Interviewer: The target is the iron(III) transport system ATP-binding protein of Streptosporangium subroseum: MRSNSSATRYRTTAIFGDAVLLPAVITGHTARCALGALTVRGEPAQGPAQVLIRPEQIEILDDGTGVPAVVGTVTYFGHDATVDLTIQPHGPDITARVGGTRTPCPGTPVHLAVNGLVTAFAERET

The starting design is an 85-residue minibinder: SRARERREMQIVVDYAERRLRRLIEGFERGDDPRELIKQTRGLLAFLAWTIRENRAKGFRGELREAKRLYREAVRLLERAERRAQ

Folding the sequences together gives this model.
Amino acid sequence: MRSNSSATRYRTTAIFGDAVLLPAVITGHTARCALGALTVRGEPAQGPAQVLIRPEQIEILDDGTGVPAVVGTVTYFGHDATVDLTIQPHGPDITARVGGTRTPCPGTPVHLAVNGLVTAFAERET
Amino acid sequence: SRARERREMQIVVDYAERRLRRLIEGFERGDDPRELIKQTRGLLAFLAWTIRENRAKGFRGELREAKRLYREAVRLLERAERRAQ
């Protein structure tokens, strides 16, 4: 055991990084969700959907553009970190993955954008 | 086009209303308040983004409806939080 149990637990969980599923509505190739208007890959079904967003697709911005959020816990593993975020004003909570050389301070306000294409899954019953 | 944008906003608002109705029904039926809190917070973020994105577009009826839904969702969140305590 190089690190104690906490480092081992973080390394295992953080390395596999969990995707975020958000409810959305699709018109054309655009999914509108709590993280904004996102471009969907492929030919998505129209109407209600869930969109899959990977933690590395979430960019943390300090220029006031994007979706407001507050930084929660920052967890380091090697050269990367995961950043827990609460979308303002009421949530939800999501996780971004960033390089470990530049991480935001817990408790600070930031703004979020999503890079790249997302995957959509049609919702049953709409 | 402006007509398309208005239609897209109406689709978004109609979707949010259906989500809110299902959450209210779930609350009344006694669904798990922790799951209701999570889903209602998600809906609030969705509505907040919708309101912000459309504030200057001039679709006043749709915007008013979105704001009404937001306030109703806040009340639901408060009720669910109290039940979870």
């Amino acid at each position: 055991m190089r690190s104690n149990s906490s480092a081992t637990r973080y390394r295992t969980t953080a390395i596999f990084g969990d995707a975020v599923l958000l409810p959305a509505v699709i018109t054309g190739h655009t999914a509108r969700c709590a993280l904004g208007a996102l471009t969907v890959r492929g030919e998505p079904a129209q109407g209600p959907a869930q969109v899959l967003i990977r933690p590395e697709q979430i960019e943390i911005l300090d220029d006031g553009t994007g979706v407001p959020a507050v930084v929660g816990t920052v967890t380091y593993f090697g050269h990367d970190a995961t950043v827990d975020l609460t979308i303002q004003p009421h949530g939800p909570d999501i996780t971004a993955r960033v390089g470990g050389t530049r991480t935001p301070c817990p408790g600070t306000p930031v703004h979020l954008a999503v890079n790249g294409l997302v995957t959509a899954f049609a919702e049953r019953e709409t | 086009s402006r007509a398309r944008e208005r239609r897209e906003m109406q689709i978004v608002v109609d979707y949010a209303e259906r989500r809110l109705r299902r959450l209210i029904e779930g609350f009344e039926r006694g669904d798990d308040p922790r799951e209701l809190i999570k889903q209602t917070r998600g809906l609030l973020a969705f509505l907040a983004w919708t309101i912000r994105e459309n504030r200057a577009k001039g679709f006043r009826g749709e915007l008013r409806e979105a704001k009404r839904l937001y306030r109703e969702a806040v009340r639901l969140l408060e009720r669910a939080e109290r039940r979870a305590q």

Where do they meet?

Designer: Binder helix 1 lies across the target's P23, V25 and T27. Helix 2 reaches target R32, C33 and the loop around H90, which helix 3 also touches. All structures and binding changes here are computed, not measured. Each trial is compared with the best design so far, the reference.

Interviewer: The first trial is R19V/R41A. Binder R19 rests on target P23, and R41 hydrogen-bonds to the backbone of target H90.

Designer: Predicted affinity falls sharply, and no reliable pose emerges. Shortening both arginines may remove anchors from two helices at once, though their effects cannot be separated.

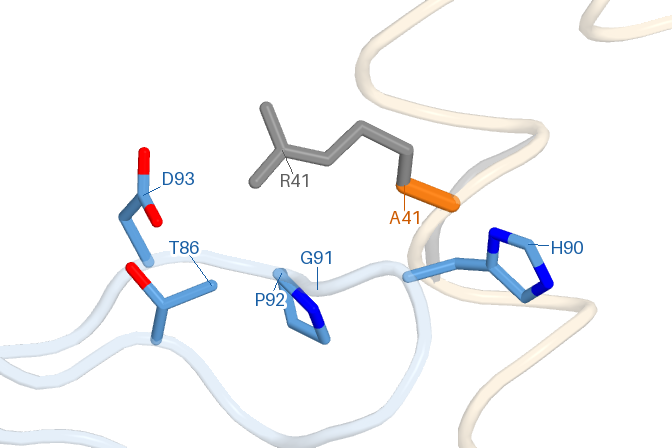
R41A overlaid on the reference pose near target H90 and D93, with the old side chain gray, the new one orange and target residues blue. Dashes in these pictures mark polar contacts in a single prediction; the text goes by what most predictions agree on, which may be fewer bonds.

Interviewer: What about I11E/R75E? I11 lies against target T27, while R75 has no stable contact.

Designer: It ranks better and becomes the reference. E11 only grazes T27, and E75 makes no lasting contact. Binder Y15 trades target A24 for P23 and a hydrogen bond to E123, which may explain the gain.

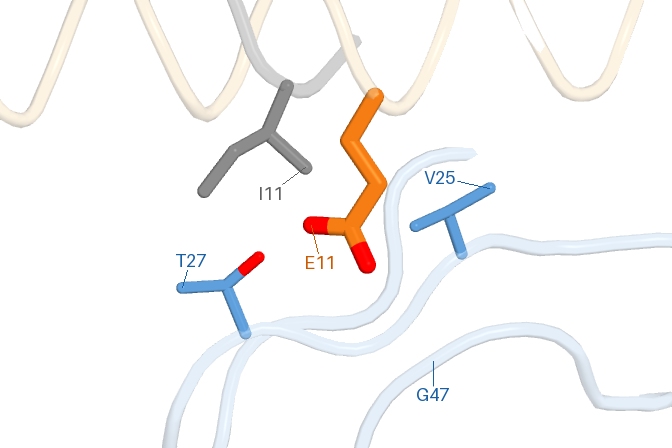
I11E beside target V25, T27 and G47.

Interviewer: In R60K/E81R, neither original residue contacts the target consistently.

Designer: Predicted affinity rises, so both mutations are carried forward. The new residues also stay off the interface. Binder R41 picks up a hydrogen bond to target H90's backbone and Y15 loses some packing, but the contacts offer no clear explanation.

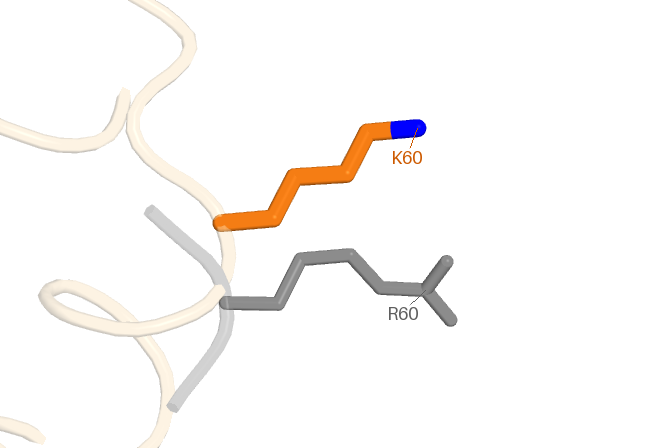
R60K, with no target residue close enough to draw.

Interviewer: And R34E/L77Y? R34 has no steady partner, and L77 just brushes target H90.

Designer: It scores about level with the reference, which stays. Y77 leans more fully on H90 and E34 remains unengaged, so the added contact brings no evident benefit.

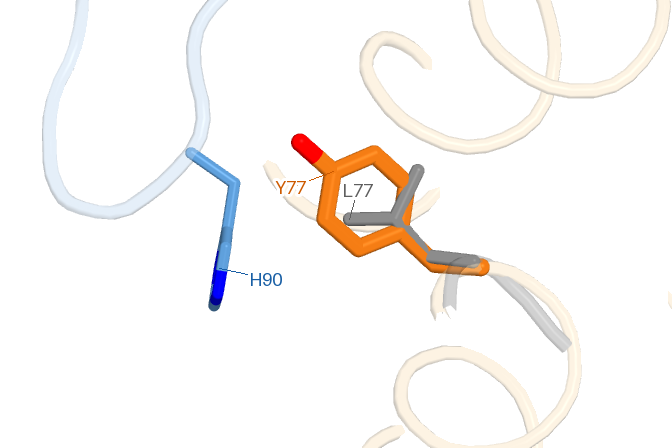
L77Y beside target H90.

Interviewer: Next is A45D/R52N. A45 lightly touches target A34, I87, G91 and P92, and R52 rests on target P68.

Designer: This is a much poorer predicted binder, with no dependable pose. Aspartate probably puts bulk and charge into a tight, largely nonpolar space, although the shorter N52 could contribute.

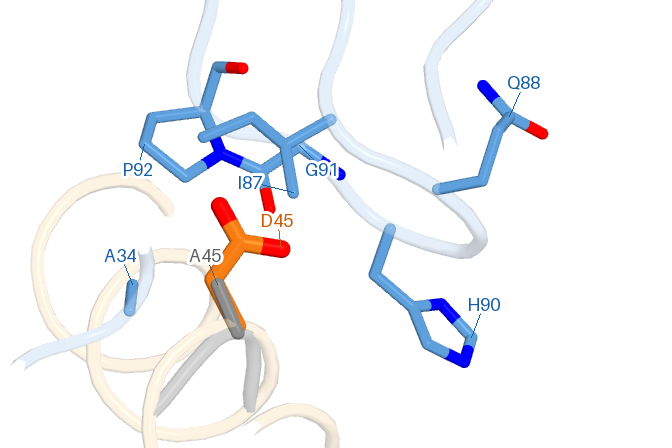
A45D overlaid on the reference pose among target A34, I87, G91 and P92.

Interviewer: How does E8R/R52K fare? E8 touches target T27 and forms a salt bridge with target R32, while R52 meets P68.

Designer: It scores far below the reference, and its placement is uncertain. Lysine preserves the charge at 52, so I suspect E8R, which would turn attraction to R32 into repulsion.

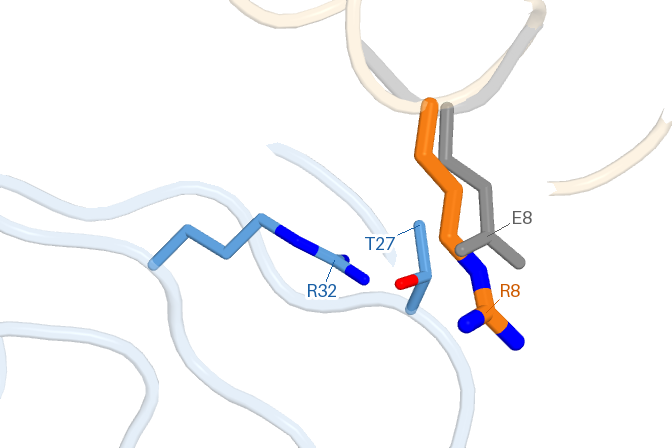
E8R overlaid on the reference pose near target T27 and R32.

Interviewer: Take Y15F/R22S. Y15 contacts target P23, V25, P48 and E125 and hydrogen-bonds to E123. R22 forms a salt bridge with E125.

Designer: Predicted affinity is much lower. F15 keeps the nonpolar contacts but loses both glutamates, and S22 has no steady partner. Binder R19 pairs with E123, apparently without making up for the lost polar links.

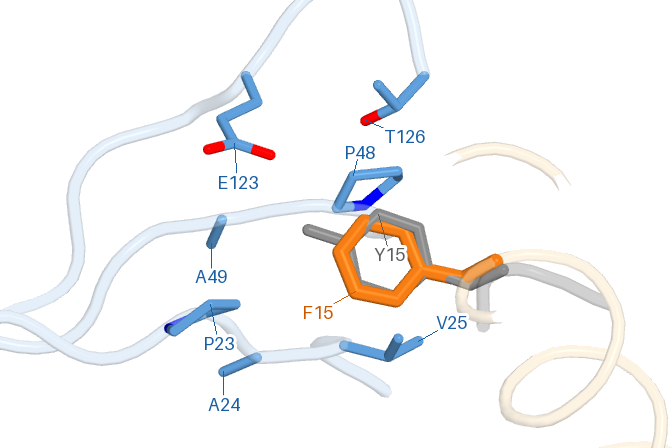
Y15F near target P23, V25, P48 and E123.

Interviewer: E8M/Y15Q replaces the partners of target R32 and of the patch around target V25.

Designer: It ranks far worse, with no convincing pose. Methionine cannot form a salt bridge and glutamine lacks a flat ring to lay on that patch, so either loss could be responsible.

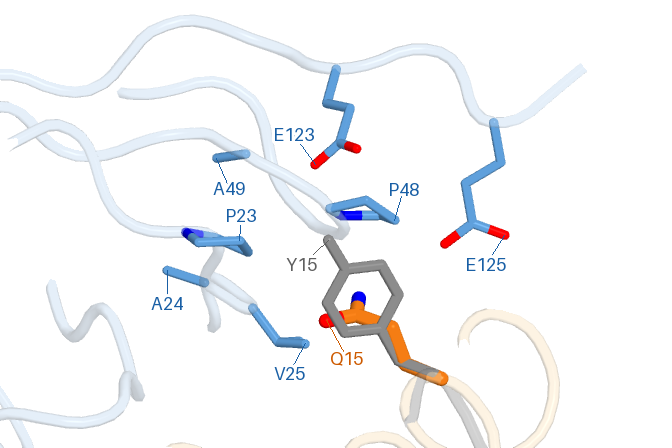
Y15Q overlaid on the reference pose near target P23, V25, P48 and E123.

Interviewer: What happens with R19V/F46Y? R19 sits on target P23, and F46 on target C33.

Designer: Predicted affinity falls steeply, and the binder has no well-defined position. Tyrosine's hydroxyl may suit this nonpolar spot badly, but R19V has now appeared in two such outcomes and is equally suspect.

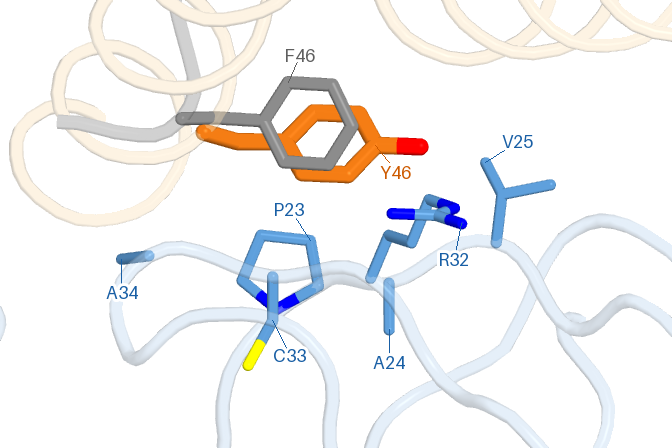
F46Y near target P23, V25, R32 and C33.

Interviewer: Now R41S/A45V. R41 contacts target H90 and G91 and forms a salt bridge with D93. A45 skims target A34, I87, G91 and P92.

Designer: Again the variant scores far below the reference and lacks a trustworthy pose. Serine would lose arginine's reach, while branched valine may crowd the site. Both larger residues tried at 45 suggest limited room, though neither came alone.

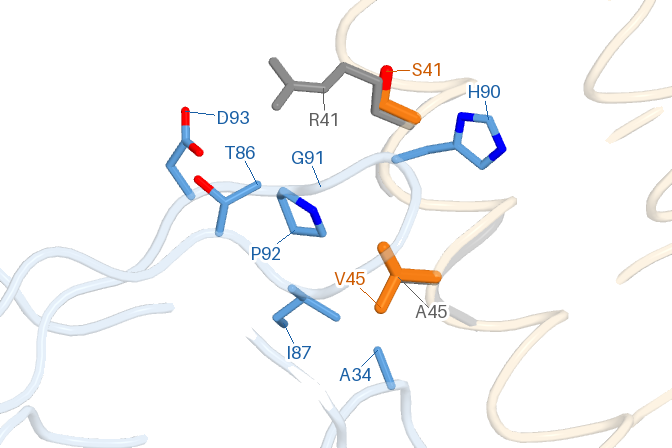
R41S/A45V overlaid on the reference pose near target A34, H90, P92 and D93.

Interviewer: Y15F/D31E revisits the tyrosine bonded to target E123, along with a binder loop residue that has no regular contact.

Designer: It is a poorer predicted binder, by less than Y15F/R22S. F15 again loses E123 and E125, and binder R19 leaves target P23 for E123. Since E31 stays off the interface, the missing hydroxyl is the likely cause.

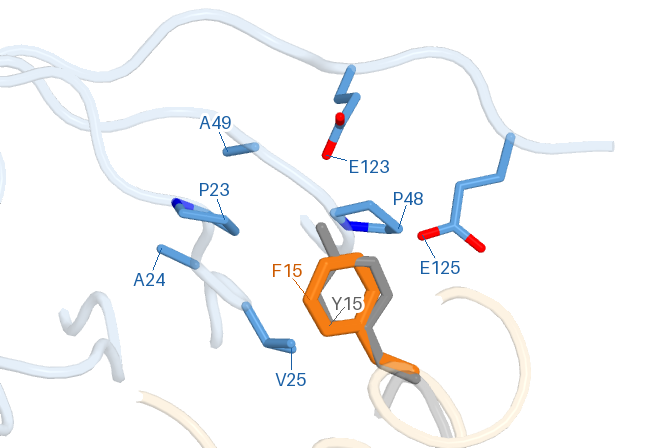
Y15F near target P23, V25, E123 and E125.

Interviewer: In L44A/F46W, the old leucine touches target H90 and the phenylalanine touches C33.

Designer: Predicted affinity is far lower. A44 still reaches H90, and W46 spreads over target P23 to V25 and R32 to A34, hydrogen-bonding to R32's backbone. Yet binder Y15 loses P23 and E125, and W49 loses A34. The larger ring may displace its neighbors, and trimming L44 may also cost something.

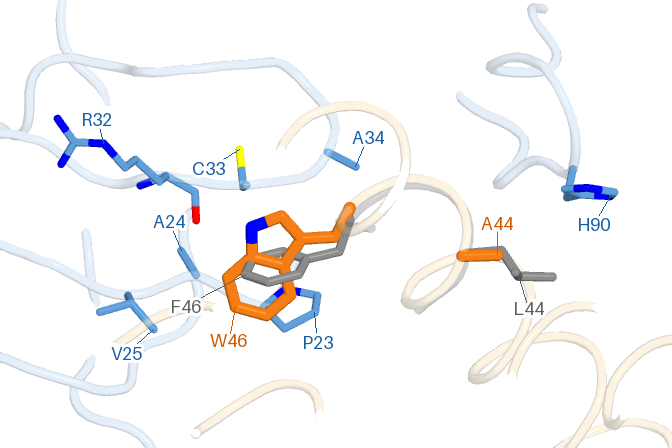
L44A/F46W near target V25, R32, C33 and H90.

Interviewer: And A16Q/A45G? A16 has no persistent contact, and A45 lightly meets target A34, I87, G91 and P92.

Designer: This scores above the reference and replaces it. Q16 stays off the interface, while G45 still brushes A34, G91 and P92. Binder F46 gains target P23, R19 pairs with E123, and R41 gains P92 while losing its bond to H90. Removing the methyl group may let helix 2 settle closer, though Q16 could contribute.

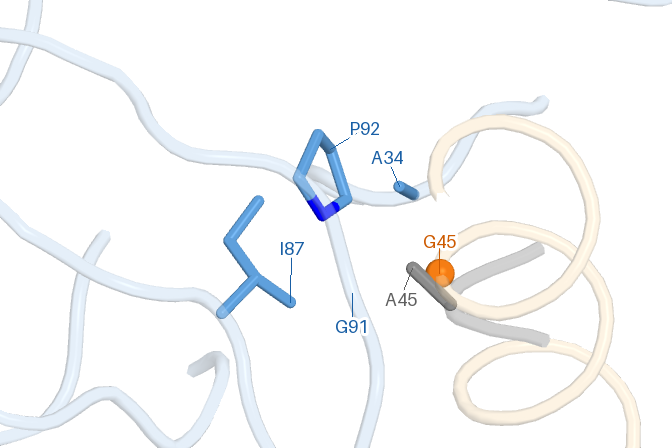
A45G among target A34, I87, G91 and P92.

Interviewer: Then R22N/G26A. R22 rests on target E125 and hydrogen-bonds to its backbone, whereas G26 has no stable partner.

Designer: Predicted affinity is essentially unchanged, and the reference stands. Neither new residue holds a target contact, so R22 appears dispensable here, perhaps because other binder residues engage the nearby glutamates.

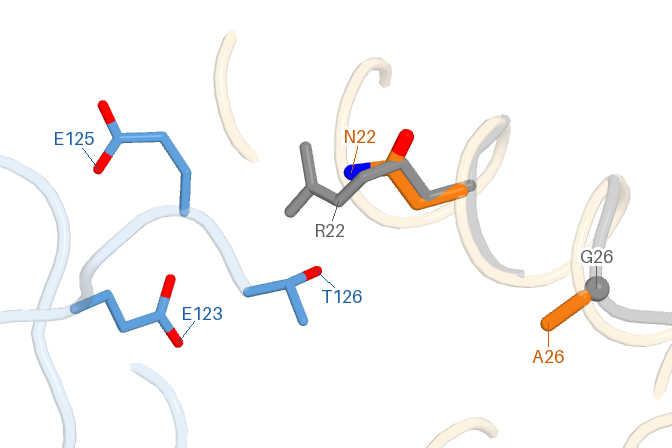
R22N/G26A near target E123, E125 and T126.

Interviewer: What of R52I/Y70H? R52 lies on target P68. Y70 contacts target P89 and hydrogen-bonds to H90.

Designer: It ranks about the same and is not kept. I52 still covers P68, while H70 only grazes P89 and H90. Position 52 seems not to need a charge, and Y70's hydrogen bond looks optional.

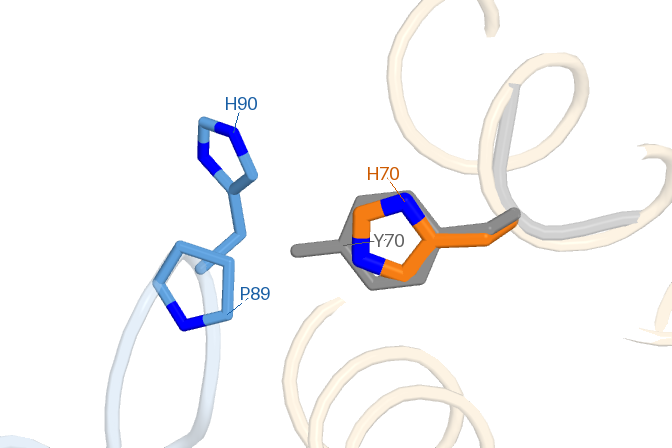
Y70H beside target P89 and H90.

Interviewer: Consider R41M/V74A. R41 bonds to the backbone of target G91, touches P92 and pairs with D93. V74 touches target H90.

Designer: Predicted affinity holds roughly steady, so the reference remains. M41 lies along G91 and P92, and A74 loses H90. A long, flexible side chain may be enough at 41, even without the salt bridge.

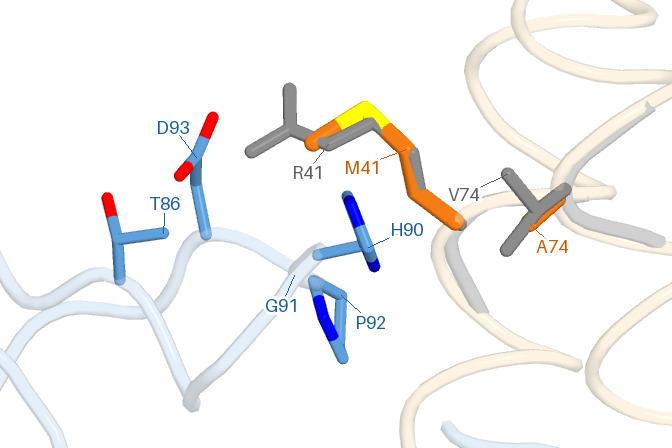
R41M/V74A near target H90, G91, P92 and D93.

Interviewer: How about V12F/F46V? V12 contacts target V25 and R32. F46 now spans target P23, A24, V25, R32 and C33.

Designer: It ranks much worse. F12 keeps the same partners, but V46 reaches only C33 and A34, and binder Y15 loses P23 and its bond to E123. Valine probably underfills the site, while the bulkier F12 may shift helix 1.

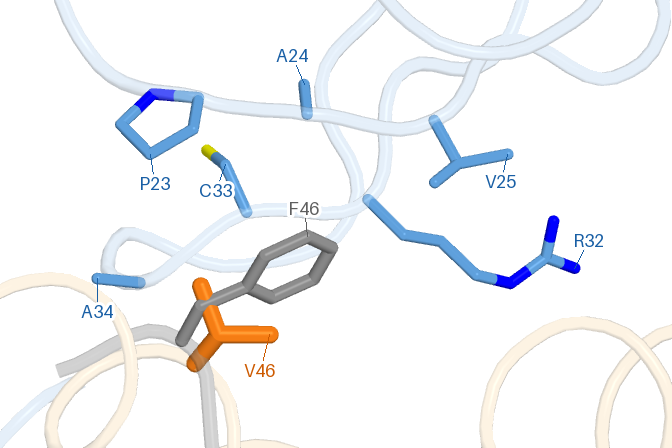
F46V near target P23, V25, C33 and A34.

Interviewer: R41Y/F46M changes the arginine along target G91 to D93 and the ring between target V25 and C33.

Designer: Predicted affinity falls a long way, with no credible pose. Methionine may fit less well than phenylalanine at 46, and a rigid tyrosine may not follow the target as arginine does at 41.

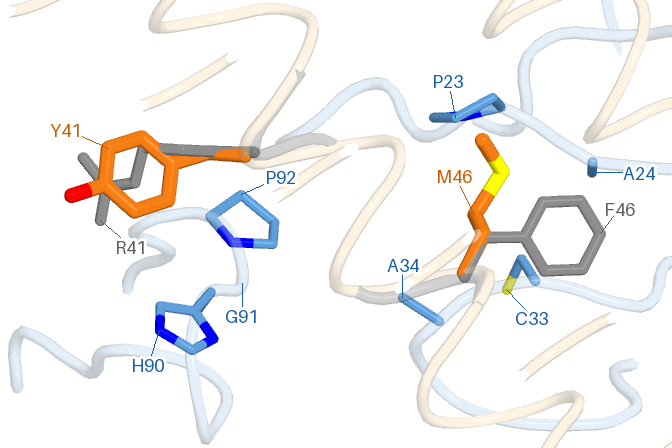
R41Y/F46M overlaid on the reference pose near target P23, C33, H90 and P92.

Interviewer: Which design comes out best overall?

Designer: The one carrying I11E/A16Q/A45G/R60K/R75E/E81R. It ranks far better than the start, with a confidently predicted interface. Its sequence is: SRARERREMQEVVDYQERRLRRLIEGFERGDDPRELIKQTRGLLGFLAWTIRENRAKGFKGELREAKRLYREAVELLERARRRAQ

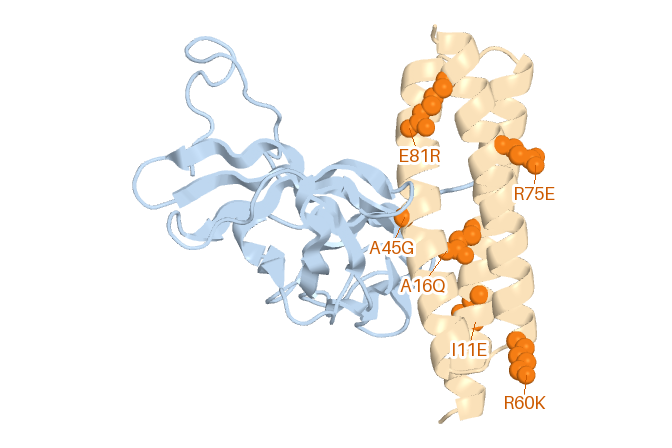
The final complex, with the target pale blue, the binder pale orange and side chains that differ from the start as orange spheres.

Interviewer: So what does this target want from a binder?

Designer: Paired mutations leave individual credit uncertain, but the predictions favor two aromatic anchors: Y15, with its ring on target P23, V25 and P48 and its hydroxyl toward E123, and F46, between target V25 and C33. They also favor an acidic residue at binder position 8 facing target R32, arginine at 19 near target P23 and E123, a long flexible side chain at 41, and minimal bulk at 45. Binder V12, L44 and W49 add nonpolar packing, though none is tested alone and W49 is never changed.

Positions 22, 52, 70, 74 and 77 each tolerate at least one substitution. The predictions argue against reversing the charge at 8, removing the hydroxyl at 15, shortening 19 or 41, enlarging 45, or replacing F46, even with a residue that touches more of the target.